# Mutating a minibinder against a DUF2218 domain-containing protein

The target was a DUF2218 domain-containing protein from Alphaproteobacteria.

Target sequence: MADDLHDGGGDEPPVTGSVSVARVPTRSAGRYLQQLAKHWSHKMAVCFTAEEGTIDFPNGARLAMRAAGETLDLELTVPADGDVARMREVVASHLDRFAFREAPLTFDWRDGIT

Starting binder sequence: MTFEELKELYIRAGERILRELEEEIELIDFFRALIEGLNEDMEKAKNRREFRELYRIKKRFTKRYEKKLRRIRRRNQ

Co-folded model of the target and the binder:
């Protein structure tokens, strides 16, 4: 260690960022998770497995996904200067397009706790 | 033309080009999903009539997809 390096002071998240959560009923959660992750892997940083995935949007937003048997669990984090309603619509509209057999999916977005 | 006008011209052109590329990627990915679904349901078809009706739908939209993809690629040239 050459000097006193701390991440805590310089890398704190925005004070008033938001978290949105949705538990989307579907028996095809793993399918939609992979389709969405692969779709966006052409444009942004994406990591995923068969049952979990994360997408880091260029605007600083982040989507976490988990395929939980009978739900697709979503956690959408949006920076304080971001448009929460727009990001919710971007996620929902892309998932609905993959889920054409059962669309519209039910998102019932809720504000998450930090 | 002012420098500010030149900047706005490049910004608008760049955004248009990236939007058109995004439209092509979305078309490809959503069409692939449609075909995968049709193929799965064709494998599960209860009889020859259902298989053939799904096959006709697959052929119809494959033809329309190819036409639309060519139009998008011509706009981007």
């Amino acid at each position: 260690m050459a000097d006193d390096l701390h991440d805590g002071g310089g890398d704190e998240p925005p004070v008033t960022g938001s978290v949105s959560v949705a538990r989307v009923p579907t028996r095809s959660a793993g399918r939609y998770l992979q389709q969405l992750a692969k779709h966006w892997s052409h444009k942004m940083a994406v990591c995923f497995t068969a049952e979990e995935g994360t997408i880091d949007f260029p605007n600083g937003a982040r989507l976490a996904m988990r395929a939980a048997g009978e739900t697709l669990d979503l956690e959408l984090t949006v920076p304080a200067d971001g448009d929460v309603a727009r990001m919710r619509e971007v996620v929902a509209s892309h998932l609905d397009r993959f889920a054409f057999r059962e669309a519209p999916l039910t998102f019932d977005w809720r504000d998450g706790i930090t | 033309m002012t420098f500010e006008e030149l900047k706005e011209l490049y910004i608008r052109a760049g955004e248009r080009i990236l939007r058109e590329l995004e439209e092509e990627i979305e078309l490809i990915d959503f069409f692939r999903a449609l075909i995968e679904g049709l193929n799965e349901d064709m494998e599960k078809a209860k009889n020859r009539r259902e298989f053939r009706e799904l096959y006709r739908i697959k052929k119809r939209f494959t033809k329309r997809y190819e036409k639309k993809l060519r139009r998008i690629r011509r706009r981007n040239q």

All structures and binding outcomes described here were predicted by computer rather than measured.

Variant 1. The binder mutations were D to Y at position 29, L to R at position 34 and D to Q at position 41. Predicted binding trailed that of the baseline, the best design so far, here the starting sequence. These changes made the binder's second helix less acidic, but neither design could be placed reliably on the target, so no contact explained the decline.

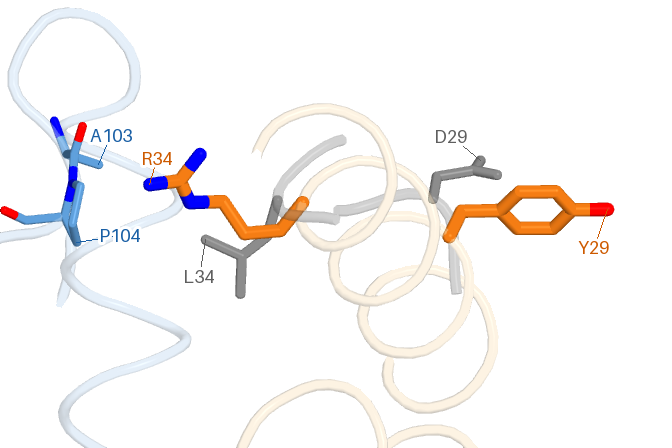
D to Y at position 29 and L to R at position 34 near target A103 and P104, with old side chains gray, new ones orange and target residues blue. The close-ups each come from a single predicted structure, whose polar contacts are dashed; the description keeps to bonds found in a majority of the models.

Variant 2. Against the target, the variant with D to S at position 29, L to Y at position 34 and E to D at position 40 was predicted to perform worse than the baseline. The second helix lost a charge, gained an aromatic ring and had an acidic side chain shortened. Its placement remained uncertain, leaving the cause unknown.

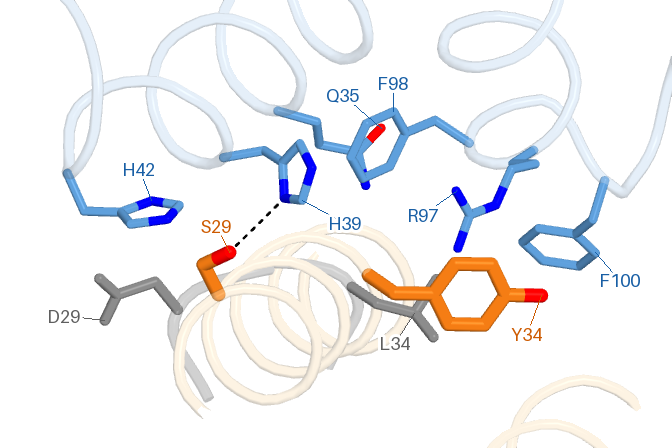
D to S at position 29 and L to Y at position 34, with target Q35, H39, H42, R97, F98 and F100.

Variant 3. Introducing E to P at position 24, D to N at position 29 and G to K at position 37 lowered predicted binding. Proline restricted the backbone at the start of the second helix, and each mutation made the net charge more positive. Without dependable contacts, neither effect could be blamed.

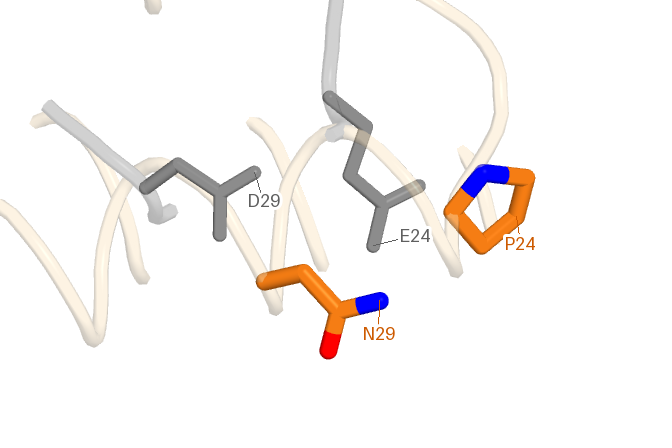
D to N at position 29 and E to P at position 24 of the binder.

Variant 4. Engineered into the baseline, E to Q at position 22, F to Y at position 30 and E to D at position 36 loosened modelled binding. These were conservative changes to the second helix and the loop before it, and they yielded no trustworthy interface to interpret.

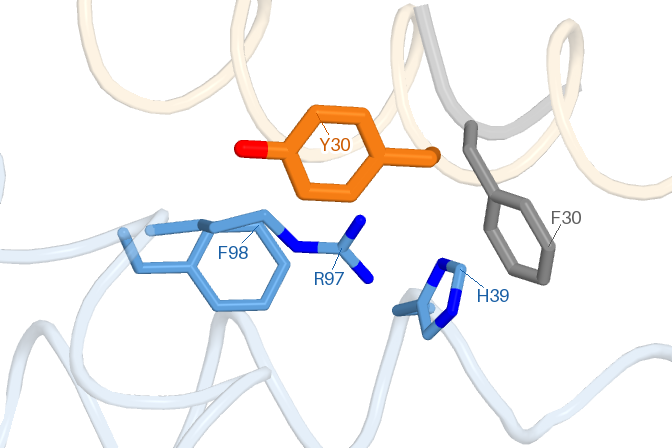
F to Y at position 30, with target H39, R97 and F98.

Variant 5. The combination of E to A at position 22, F to W at position 30 and L to Y at position 34 was likely a setback for binding. Large aromatic rings can bury considerable surface, but putting them on the second helix did not settle the binder onto a site.

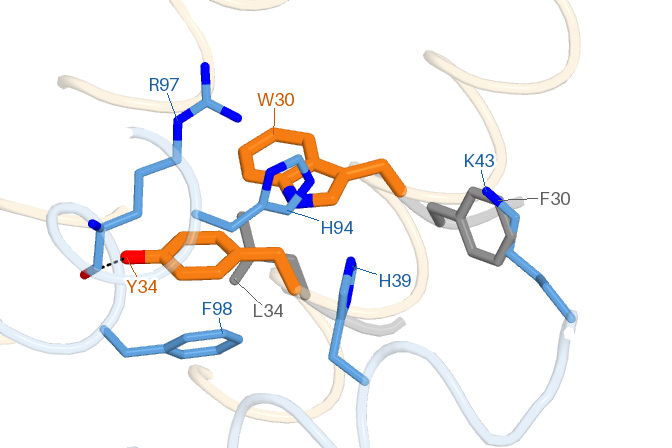
F to W at position 30 and L to Y at position 34, with target H39, K43, H94, R97 and F98.

Variant 6. With F to H at position 30, E to A at position 36 and E to Q at position 40, computed binding fell short of the baseline's. The second helix gained a more polar ring and shed negative charge, but its contacts were again too uncertain to offer a reason. The starting sequence remained the baseline.

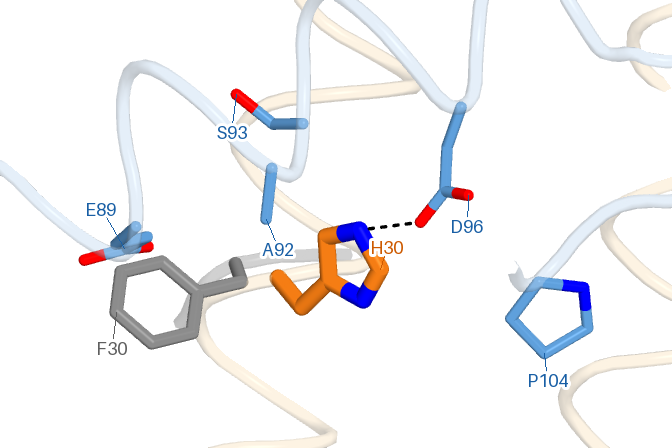
F to H at position 30, with target E89, A92, S93, D96 and P104.

Variant 7. The variant with A to R at position 13, I to L at position 17 and R to E at position 49 was predicted to perform far better against the target than the baseline. The binder now had a well-defined placement. Its R13, in the first helix, lay against target F100 and hydrogen-bonded to the backbone of target F100 and A103. Loops often leave backbone carbonyls exposed, and arginine has the reach and donor groups that alanine lacks. Binder L17 and, in the third helix, E49 made no lasting target contact. R13 was therefore the plausible cause, although it was not tested alone. All three mutations were carried forward.

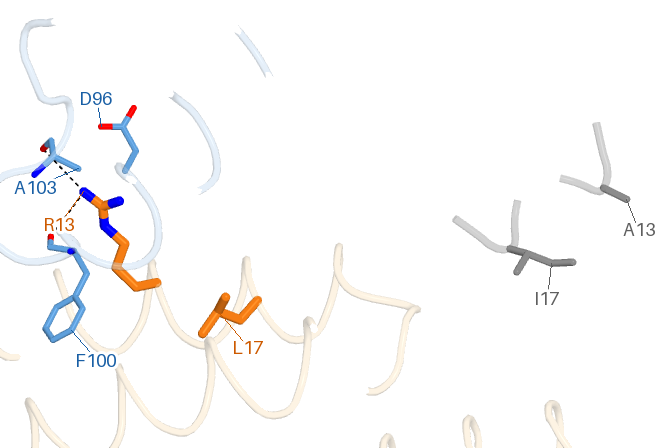
A to R at position 13 and I to L at position 17, with target D96, F100 and A103.

Variant 8. Introducing R to E at position 16, G to M at position 37 and F to L at position 61 raised predicted binding. Binder G37 had hydrogen-bonded through its backbone to target R101, whereas M37 rested against target R31 and R101. Methionine may have suited the hydrocarbon stems of those arginines, and it also favors a helix more than glycine does. Binder positions 16 and 61 had no persistent target contact before or after. Elsewhere, binder E26 exchanged a salt bridge with target R97 for a hydrogen bond to target H39, and binder E40 lost its salt bridge with target R101. No single mutation could take the credit, and all three entered the baseline.

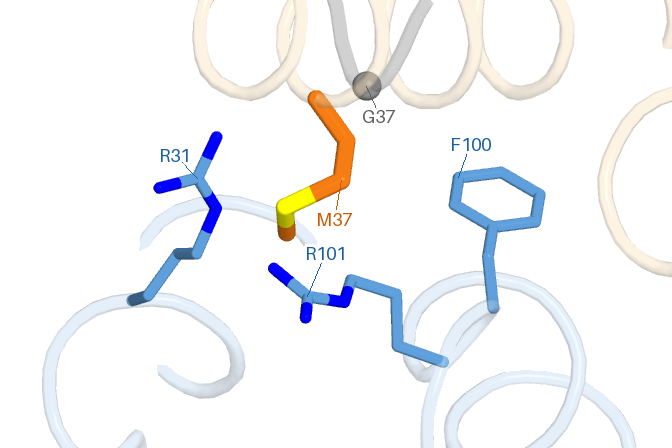
G to M at position 37, with target R31, F100 and R101.

Variant 9. Built into the baseline, E to D at position 23, E to P at position 24 and L to I at position 38 tightened modelled binding. None of the old residues had engaged the target steadily, and of the new ones only D23, in the binder's loop, grazed target K43. These contacts did not explain the gain. Aspartate followed by proline may have stabilized the start of the second helix, although the same proline had accompanied a decline in variant 3, with different partners and an earlier baseline. All three mutations were kept.

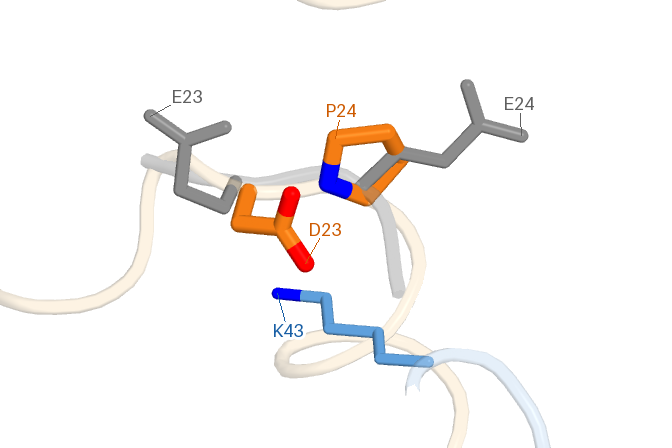
E to D at position 23 and E to P at position 24, with target K43.

Variant 10. Together, E to L at position 16, E to L at position 20 and D to L at position 23 were a large predicted setback. Binder E20, in the first helix, had formed a salt bridge with target R97, which L20 could not replace. Binder L23 lost the light contact with target K43, and position 16 stayed uninvolved. Binder L17 gained contact with target F100, but binder L21 came away from target R97. Losing the charge pair probably contributed, especially as the new leucines found no steady partner on the target.

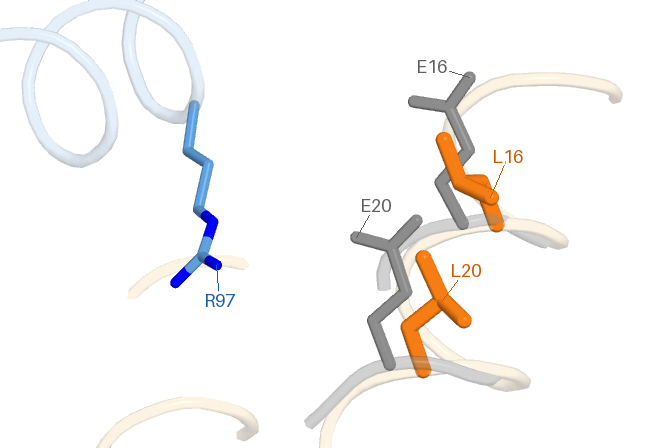
E to L at position 20 and E to L at position 16, with target R97.

Variant 11. Predicted binding by the variant with E to R at position 20, F to Y at position 30 and A to I at position 33 lagged far behind that of the baseline. Binder E20 had paired with target R97, F30 had nestled against target H94, R97 and F98, and A33 had sat against target F98 and F100. The variant could no longer be placed reliably. Charge repulsion at position 20 or crowding at positions 30 and 33 could have been responsible.

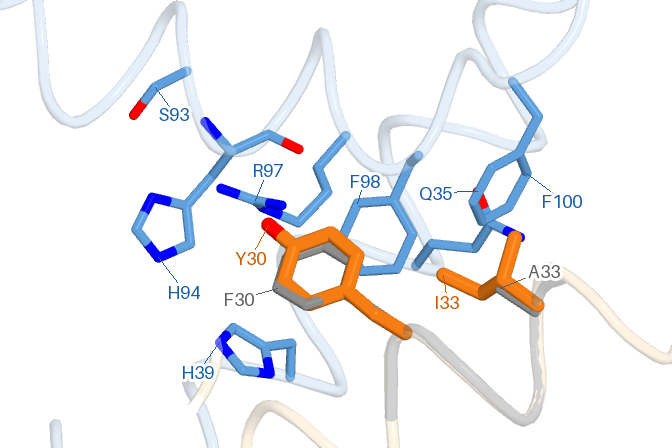
F to Y at position 30 and A to I at position 33, with target residues including H94, R97, F98 and F100.

Variant 12. Against the target, the variant with L to V at position 17, F to L at position 30 and R to E at position 52 was computed to perform far worse than the baseline. Binder L17 had by now been resting on target R97, while the shorter V17 only brushed target F100. Binder L30 still reached target R97 and F98 but lacked phenylalanine's contact with H94. Neither residue at position 52 engaged the target. Binder R13 also lost its hydrogen bonds to the target backbone, and E20 its salt bridge, suggesting that reduced packing may have unsettled nearby polar contacts.

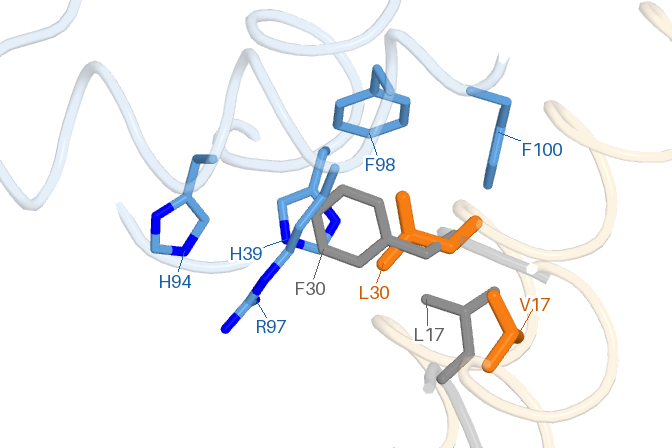
F to L at position 30 and L to V at position 17, with target H39, H94, R97, F98 and F100.

Variant 13. Introducing L to Y at position 9, D to T at position 29 and E to Y at position 40 sharply lowered predicted binding. Binder L9 had leaned on target R101, D29 had touched and hydrogen-bonded to target H39, and E40 had formed a salt bridge with target R31. No dependable placement remained. Removing acids opposite a basic surface was one plausible cause, and the bulk of the tyrosines was another.

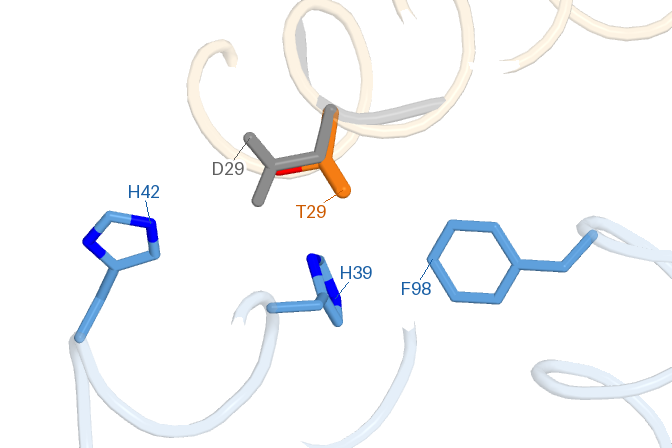
D to T at position 29, with target H39, H42 and F98.

Variant 14. Engineered into the baseline, E to R at position 20, A to L at position 33 and L to E at position 34 greatly loosened modelled binding. The binder shifted on the target. Its R20 made no lasting contact, and E34 paired with target R97 in place of E20, giving up the contact L34 had made with target F100. Binder L33 met target H39, H94, R97 and F98, whereas alanine had met F98 and F100. Binder L9 moved from target R101 to F100. Binder R13 traded its hydrogen bonds to the target loop for bonding to the backbone of target R97, bringing like charges close. The new contacts apparently did not make up for the old.

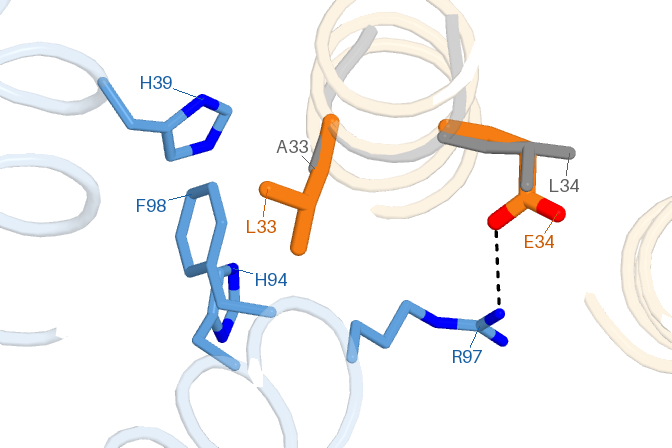
A to L at position 33 and L to E at position 34, with target H39, H94, R97 and F98.

Variant 15. The combination of R to I at position 13, D to H at position 29 and E to D at position 40 was predicted to be a major setback, and the binder's placement became uncertain. Isoleucine's side chain could not reproduce the hydrogen bonds from binder R13 to target F100 and A103. Histidine may also have disturbed the bond to target H39, and the shorter aspartate may have fallen short of target R31.

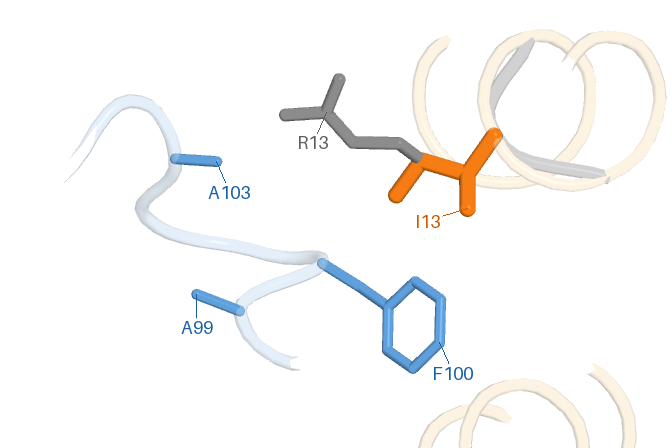
R to I at position 13, with target A99, F100 and A103.

Variant 16. With L to V at position 17, I to L at position 25 and E to R at position 26, computed binding fell far below that of the baseline. Binder L17 had contacted target R97, I25 had skimmed target H39 and H42, and E26 had lain against target H39 while hydrogen-bonding to H94. The variant had no reliable placement. Reversing the charge at position 26 was a reasonable suspect, but V17 had also featured in the steep decline of variant 12.

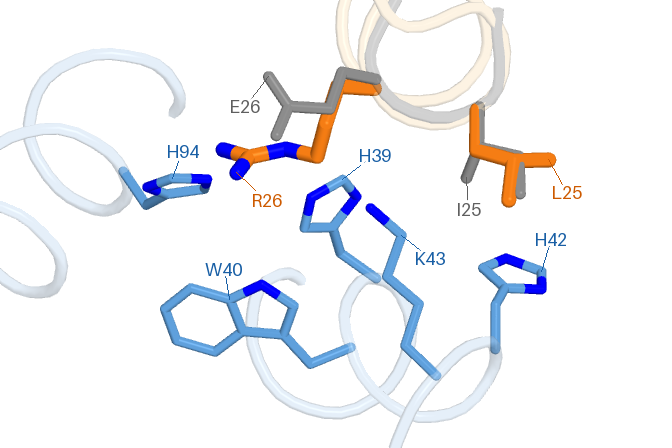
E to R at position 26 and I to L at position 25, with target H39, W40, H42, K43 and H94.

The best design overall was variant 9, which included the mutations of variants 7 and 8 and was predicted to bind far better than the starting sequence.

Final binder sequence: MTFEELKELYIRRGEELLRELEDPIELIDFFRALIEMINEDMEKAKNREEFRELYRIKKRLTKRYEKKLRRIRRRNQ

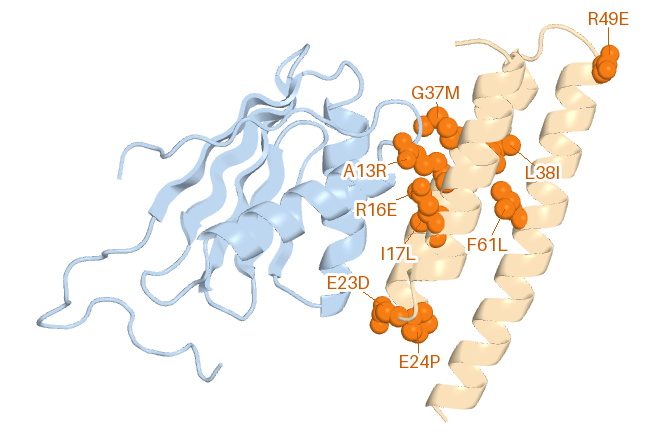
The final complex, with the target pale blue, the binder pale orange and side chains that differ from the start shown as orange spheres.

The predictions favored a binder that used its first two helices to meet a basic, partly aromatic target surface. At the target's loop, they favored arginine at binder position 13 for hydrogen bonds to the backbone of F100 and A103, with nonpolar binder residues nearby: L34 against target F100, and L9 and M37 against target R101. They also favored a phenylalanine ring at position 30 against target H94, R97 and F98, a small alanine at position 33 against target F98 and F100, and leucines at positions 17 and 21 along target R97.

Acidic binder side chains completed the modelled interface. E20, E40 and D41 paired with target R97, R31 and R101, respectively, while E26 and D29 hydrogen-bonded to target H94 and H39.

Because mutations came in groups, each preference remained an inference. With that caution, the predictions argued against replacing binder R13, removing or reversing the interface acids, shrinking L17 or F30, enlarging A33, or adding hydrophobic side chains where the target offered them no partner.